# Shaping a minibinder against a plant alpha-amylase

A tyrosine stood out on the target, alpha-amylase type B isozyme from flowering plants. It sat where a short strand ran into a helix, and a strand, a loop and a helix of the 78-residue starting binder all gathered around it.

Target sequence: MWPFPSDRVMQGYAYILTHPGTPCIFYDHFFDWGLKEEIDRLVSIRTRQGIHSESKLQIIEADADLYLAEIDSKVIVKLGPRYDVGHLIPGGFKVVAHGKDYAVWEKI

Starting binder: QDFVIILNKNAPKDEREFPPSFLSFLAKLVPVGGKVKIIDEDTGKEVELTVLKKNKDGSYRIKLDDGKEEEELTVPAN

The two are predicted to dock like this:
């Protein structure tokens, strides 16, 4: 039932915790996989910014090595191995979470 | 319904066995009046957590409802 490969779990959480809809969190990822701090950080961003099931999504870039999206003009999420994305980030955003092949910005 | 939690292979089978730190994390996910749905992956059994109050000391008052019984409890700050 988990839609992401085991080596891309945090990209999966970066996606579902920033995107519209109802996110799902697996108990084992939280306690057994050592991901508690990264997951908690993403949840805090979602709740702090008020992202919810009907938030508005705008895709900035969608390529084989980069997915970049803006949610409610409050959060930007990057997925994929391309790291030279700073020129694509609008002014007034700061990075607030990152890990292997993901990063999240929030509006200042 | 704001969040879904999936209880997979190593998770407790009974909500009374959830670690307090896990309950505190769940209470943080939603505002007062918000709900978290907790689903056992193997059985499909559902428990609903409702956040009743977020106390000034950071602790939470919550309700757990498994469809048969309700239980209210206070959990410590996250």
């Amino acid at each position: 039932m988990w839609p992401f490969p085991s080596d891309r779990v945090m990209q999966g959480y970066a996606y579902i915790l920033t995107h519209p809809g109802t996110p799902c969190i697996f108990y084992d990822h939280f306690f057994d996989w050592g991901l508690k701090e990264e997951i908690d950080r993403l949840v805090s961003i979602r709740t702090r910014q008020g992202i919810h099931s009907e938030s508005k999504l705008q895709i900035i870039e969608a390529d084989a090595d980069l997915y970049l999206a803006e949610i409610d003009s409050k959060v930007i999420v990057k997925l994929g191995p391309r790291y030279d994305v700073g020129h694509l980030i609008p002014g007034g955003f700061k990075v607030v979470a990152h890990g292997k092949d993901y990063a999240v910005w929030e509006k200042i | 319904q704001d969040f879904v939690i999936i209880l997979n292979k190593n998770a407790p089978k009974d909500e009374r066995e959830f670690p307090p730190s896990f309950l505190s994390f769940l209470a943080k996910l939603v505002p007062v009046g918000g709900k978290v749905k907790i689903i056992d992956e193997d059985t499909g059994k559902e428990v609903e957590l409702t956040v009743l109050k977020k106390n000034k000391d950071g602790s939470y008052r919550i309700k757990l409802d498994d469809g048969k019984e309700e239980e209210e409890l206070t959990v410590p700050a996250n």

In the starting complex, binder Val4 and Ile6 formed backbone hydrogen bonds with target Pro23, Ile25 and that tyrosine, Tyr27. Binder Phe3 lay beside this strand pairing, while the binder's helix presented Phe22 and Phe25 to the target's helices.

However plausible they look, all structures and binding effects here were computed, not measured. Each variant was made from the best design so far, called the template, and compared with it.

## 1. N8P

The predicted effect of N8P on binding was detrimental. In the loop after the binder's first strand, Asn8 had touched target Phe26 and Asp28 and hydrogen-bonded to the Asp28 backbone. Proline, which cannot donate a hydrogen bond, only rested against target Tyr27 and Asp28, and binder Asn10 lost its bond to target Asp32. The rigid ring may have strained the loop.

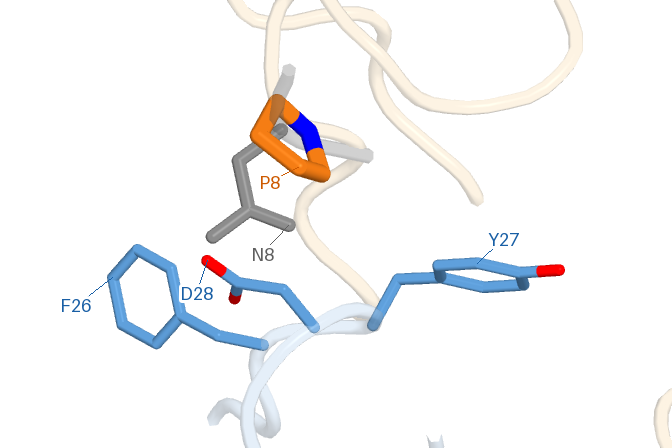
N8P, with the old side chain in gray, the new one in orange, and target Phe26, Tyr27 and Asp28 in blue. In every panel, a dashed line is a polar contact in that particular model; the text follows the consensus of the predictions, so the two can differ.

## 2. I5L and N8T

Introducing I5L and N8T left the binder's predicted affinity about the same. In the first strand, leucine met target Ile25 as isoleucine had. Threonine gave up target Phe26 but preserved the hydrogen bond to the target's Asp28 backbone. Both swaps retained much of the original chemistry, and neither was adopted.

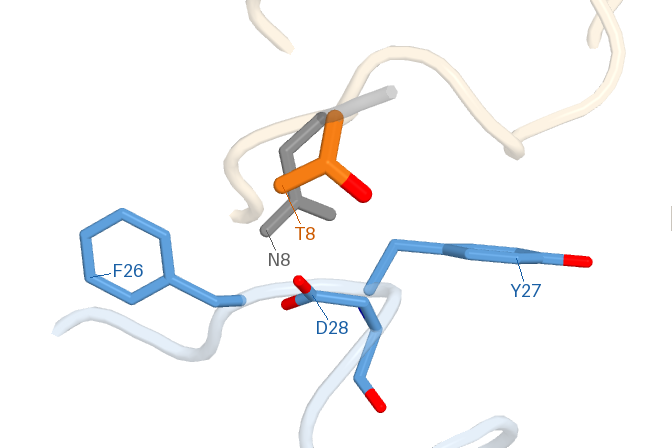
N8T beside target Phe26, Tyr27 and Asp28.

## 3. F3Q and P12W

Our calculations indicated that F3Q with P12W strongly disfavored complex formation. Binder Phe3 had lain against target Pro23, Ile25 and Arg46, and binder Pro12, in the loop, against target Tyr27. The variant could not be placed reliably, so its contacts were unknown. A polar glutamine on a largely nonpolar patch, a bulky tryptophan in the loop, or both could have been responsible.

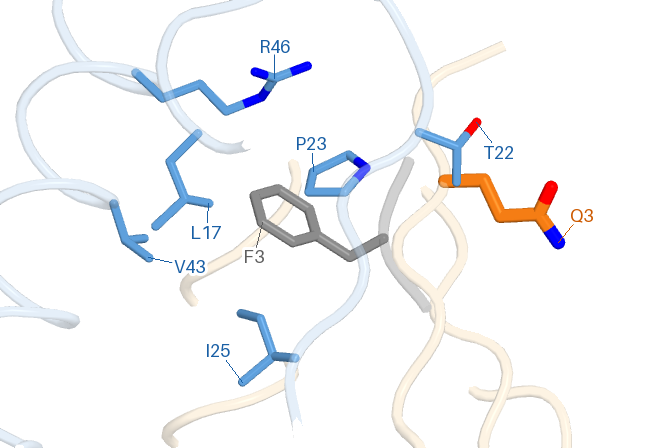
F3Q with target residues including Pro23, Ile25 and Arg46.

## 4. A11Y

According to the prediction, the A11Y variant bound the target worse than the template. The new tyrosine touched target Tyr27, as alanine already had, but binder Asn8 lost its hydrogen bond to target Asp28, and binder Asn10 its bond to target Asp32. Making room for the ring probably displaced the loop.

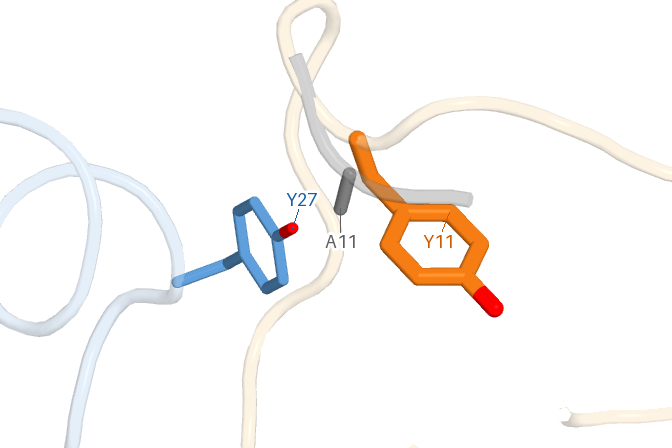
A11Y next to target Tyr27.

## 5. F3H and K28R

Set against the template, the variant with F3H and K28R showed inferior modelled binding. Histidine only grazed target Thr22 and Pro23, giving up the phenylalanine's packing against target Ile25 and Arg46. On the binder's helix, arginine maintained the lysine's salt bridge to target Asp40. The smaller, more polar ring was thus the likelier cause, although the swaps were not tested separately.

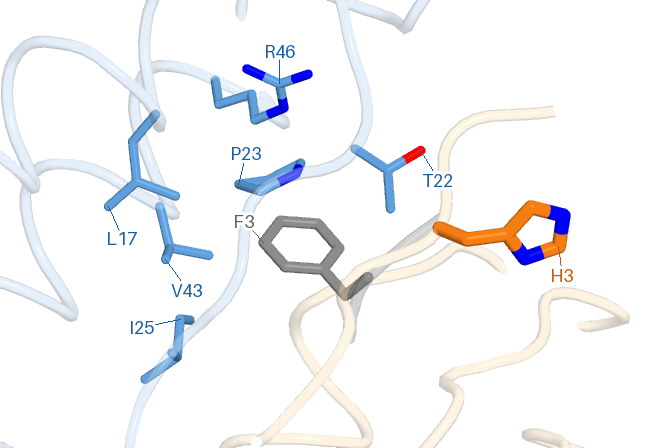
F3H with target residues including Thr22, Pro23 and Ile25.

## 6. I6V and F22Y

With I6V and F22Y, predicted affinity fell relative to the template. Valine, one carbon smaller than isoleucine, preserved the strand's backbone hydrogen bonds but no longer reached target Cys24. On the helix, tyrosine kept target Tyr27 and Phe31 but lost Phe30. Each conservative swap shed some packing, so either might have contributed.

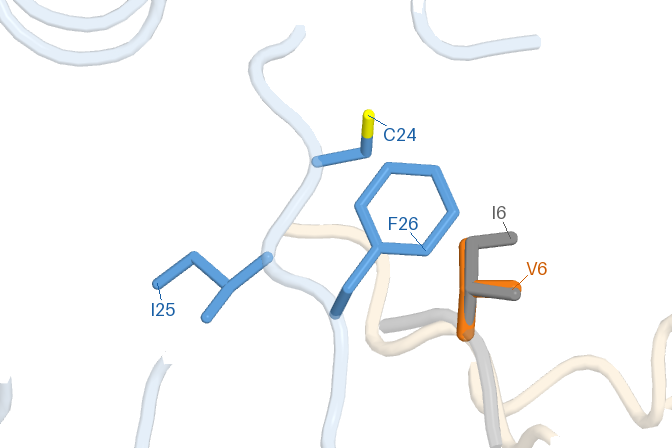
I6V opposite target Cys24, Ile25 and Phe26.

## 7. N8G

The computed effect of N8G on binding was favorable, and this variant became the template. Glycine surrendered the asparagine's packing and hydrogen bond and merely brushed target Asp28, so the contacts did not explain the gain. Perhaps its flexible backbone let the loop relax, which would fit the loss with rigid proline and the absence of a gain in the threonine variant.

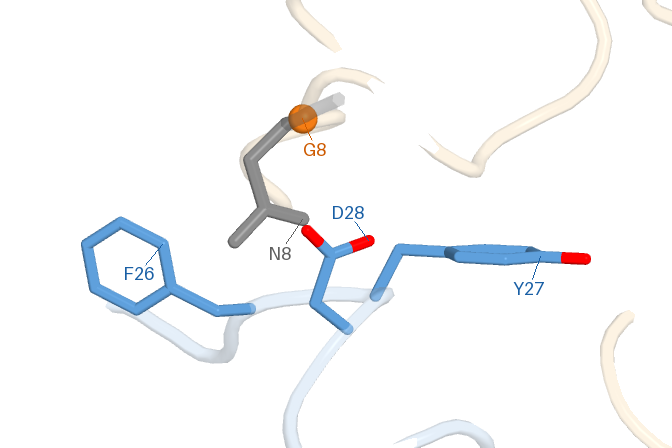
N8G near target Phe26, Tyr27 and Asp28.

## 8. E48T

Introducing E48T kept the expected affinity about where it was, and the template stood. Position 48 lay in the binder's third strand, where neither glutamate nor threonine made lasting contact with the target.

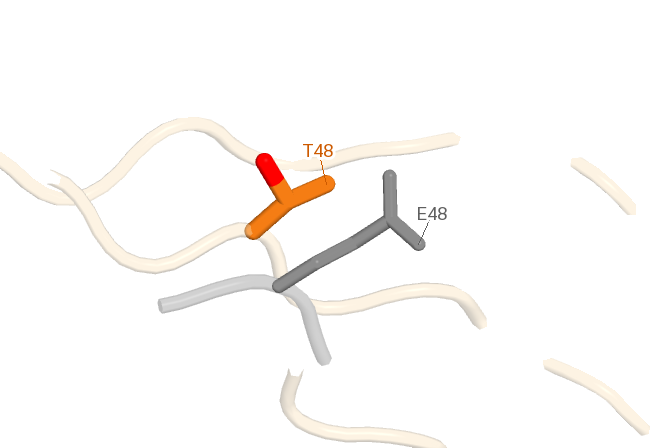
E48T, with no target residue near enough to be drawn.

## 9. F25K

Calculations indicated that F25K greatly disfavored complex formation. From the binder's helix, Phe25 had nestled among target Ile25, Phe30, Asp40 and Val43. Lysine touched only target Phe31 and formed no salt bridge with Asp40. Binder Pro19 and Phe22 also lost packing, and new contacts from binder Glu15 to target Tyr27 did not compensate. A flexible, charged chain was apparently a poor filler for this mostly hydrophobic patch.

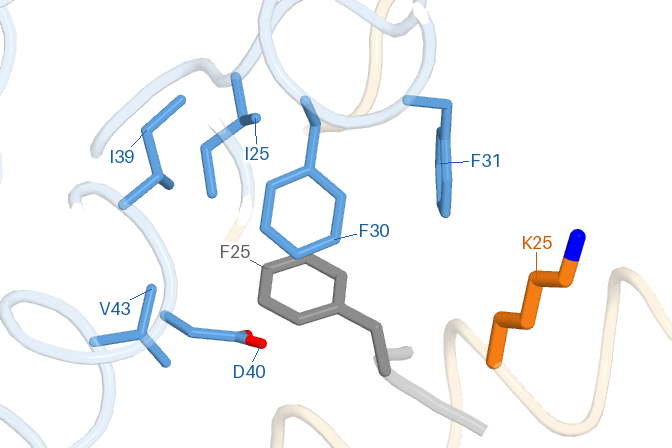
F25K with target residues including Ile25, Phe30, Phe31 and Val43.

## 10. N78L

The N78L variant was predicted to bind worse than the template. Asn78, at the binder's C-terminus, had made only glancing contact with target Asp40, and leucine found no stable partner. Binder Phe25 also lost touch with target Val43, but these small changes did not clearly account for the result.

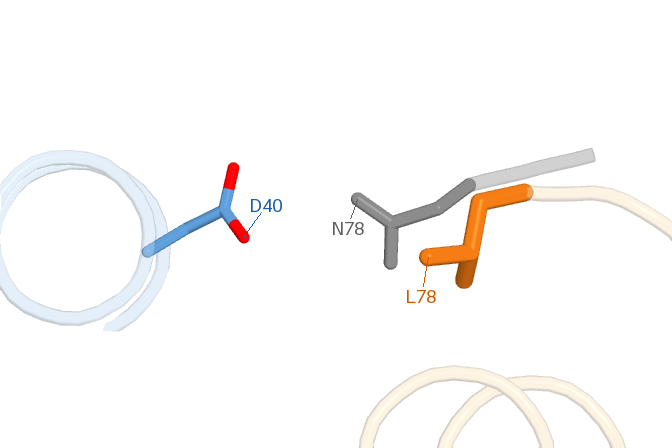
N78L near target Asp40.

## 11. F22V

Compared with the template, the F22V variant had far inferior computed binding. Binder Phe22 had spanned the target's aromatic cluster of Tyr27, Phe30 and Phe31, whereas valine reached only Phe31. Binder Pro19 came away from the cluster too. Valine was probably too short to cover these rings, and its branched side chain is also less suited to a helix.

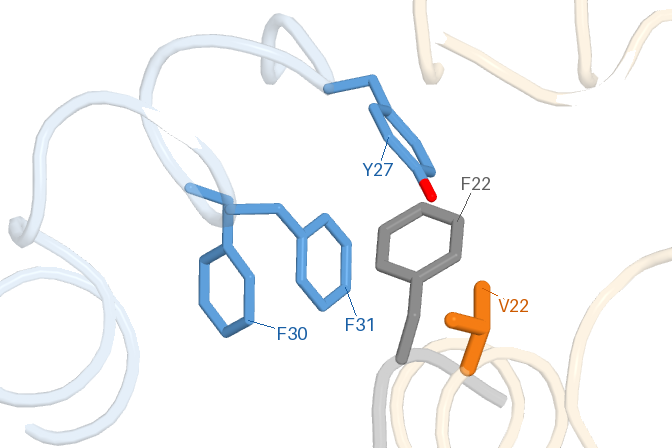
F22V facing target Tyr27, Phe30 and Phe31.

## 12. F3W

For the F3W variant, predicted affinity rose, and the swap joined N8G in the template. Binder Phe3 had by then been touching target Pro23, Ile25, Val43, Arg46 and Thr47. Tryptophan traded Thr47 for target Leu17 and kept the rest. Binder Gln1 gained hydrogen bonds to the backbones of target Gly21 and Ser53, although binder Val4 slipped off target Cys24.

The larger ring plausibly covered more nonpolar surface, consistent with the poorer showing of the variants carrying glutamine or histidine here.

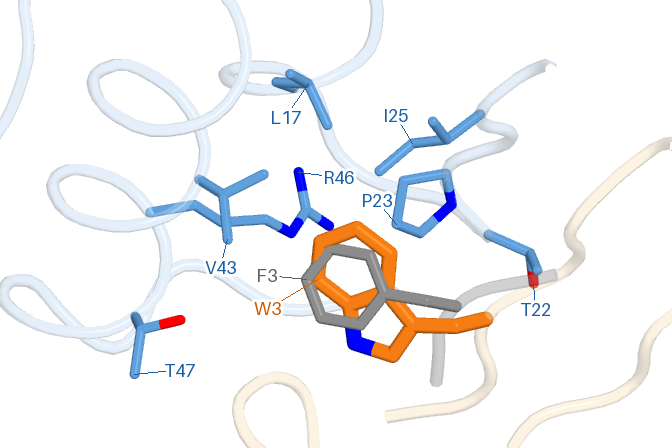
F3W with target residues including Leu17, Pro23, Ile25, Val43 and Arg46.

## 13. V4I and E15P

The joint effect of V4I and E15P on modelled binding was favorable, and both entered the template. Isoleucine retained valine's backbone hydrogen bonds and added packing against target Thr22 and Cys24. Loop position 15 had no persistent target contact before or after, though proline may have stiffened the loop. Binder Gly8 and Asn10 gained backbone hydrogen bonds to target Asp28, and binder Phe18 met target Tyr27, while the salt bridge from binder Lys28 to target Asp40 disappeared. Neither swap could be credited alone.

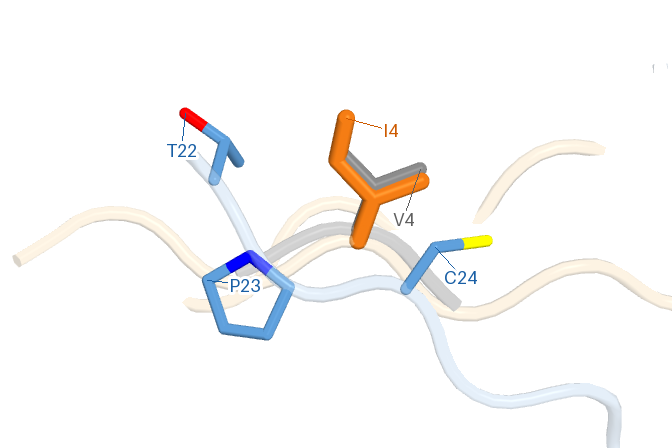
V4I alongside target Thr22, Pro23 and Cys24.

## 14. K9P and S21E

Introducing K9P and S21E left predicted affinity essentially unchanged, and neither was kept. In the loop, proline skimmed target Asp28 just as lysine had. On the helix, serine had scarcely reached target Phe31 and Lys36, whereas glutamate lay against Lys36 and formed a salt bridge with it. Such pairs often yield little, because both charges must give up some contact with water.

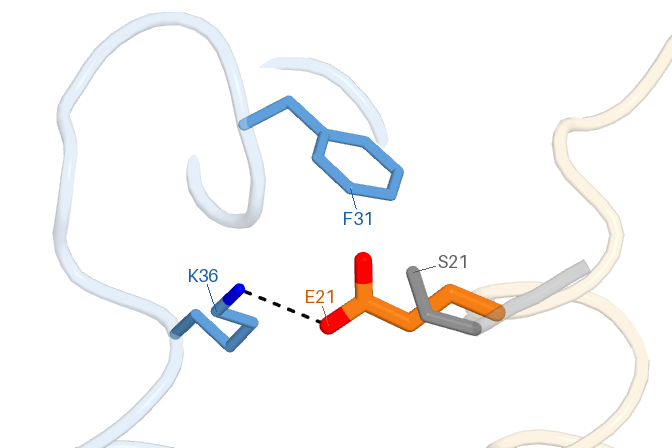
S21E beside target Phe31 and Lys36.

## 15. L7A and G8M

Our calculations indicated that L7A with G8M heavily disfavored complex formation. Binder Leu7 had leaned on target Tyr27, and the backbone of binder Gly8 had bonded to target Asp28. No trustworthy arrangement emerged for the variant. Alanine may have removed needed packing at the strand's end, or methionine may have restricted the loop, but the two effects could not be separated.

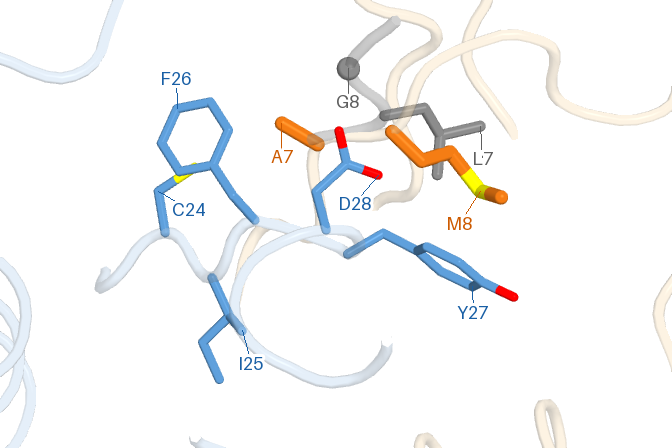
L7A and G8M along the target stretch from Cys24 to Asp28.

## 16. S21E

According to the prediction, the variant with S21E alone bound about as well as the template, which was retained. Glutamate again replaced serine's faint contacts with a salt bridge to target Lys36. This suggested that K9P had not been masking a benefit in variant 14.

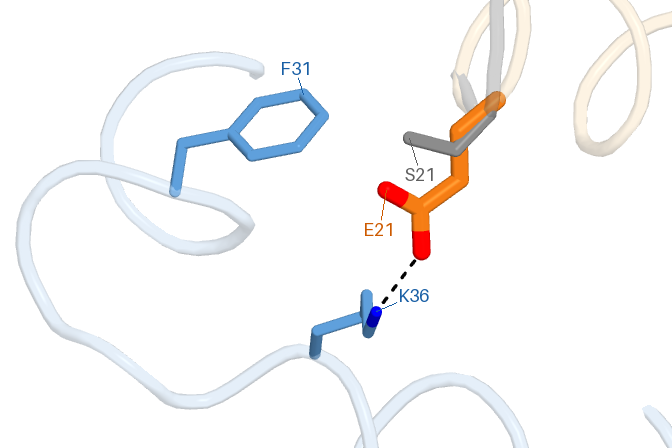
S21E with target Phe31 and Lys36.

## 17. E17N and S21E

Set against the template, the variant with E17N and S21E was practically indistinguishable in predicted binding. Loop position 17 did not steadily engage the target as either residue, and the bridge from binder Glu21 to target Lys36 formed once more without evident benefit. Neither swap was carried forward.

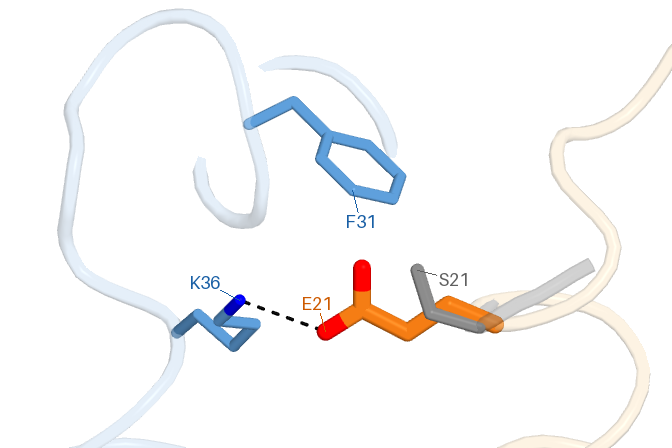
S21E near target Phe31 and Lys36.

## The resulting design

The best design was variant 13, which carried F3W, V4I, N8G and E15P. It was predicted to bind far better than the starting binder, and its interface was modelled with confidence.

Final binder: QDWIIILGKNAPKDPREFPPSFLSFLAKLVPVGGKVKIIDEDTGKEVELTVLKKNKDGSYRIKLDDGKEEEELTVPAN

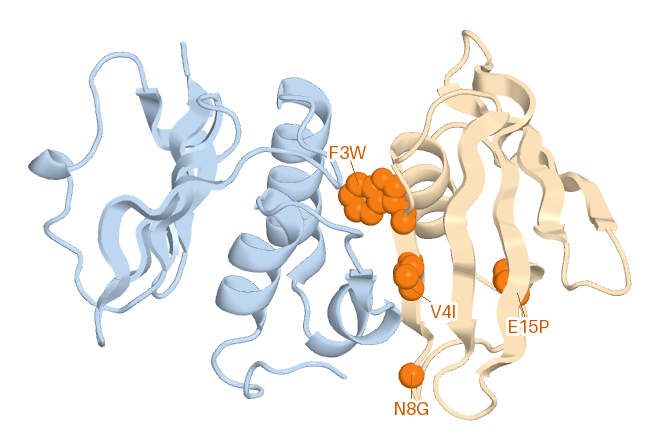
The whole final complex, with the target in pale blue, the binder in pale orange and the side chains that differ from the start as orange spheres.

## What this target wanted from a binder

The predictions favored a binder strand paired through the backbones of positions 4 and 6 with target Pro23, Ile25 and Tyr27. The best design had isoleucine at both positions, each reaching target Cys24, and leucine at 7 against target Tyr27, though these positions were varied only alongside others. Single swaps gave firmer support for tryptophan at binder position 3, glycine at 8 and a small side chain at 11. On the binder's helix, the predictions favored phenylalanine at 22 for the target's aromatic cluster, and at 25 for the patch around target Ile25 and Val43.

They argued against small or polar replacements for the binder's aromatic anchors, and against proline at 8, bulk at 11 and leucine at 78. An added salt bridge to target Lys36 brought no computed gain. Overall, the models favored broad nonpolar packing around an intact strand pairing, followed by a loop free to hydrogen-bond with target Asp28 and Asp32.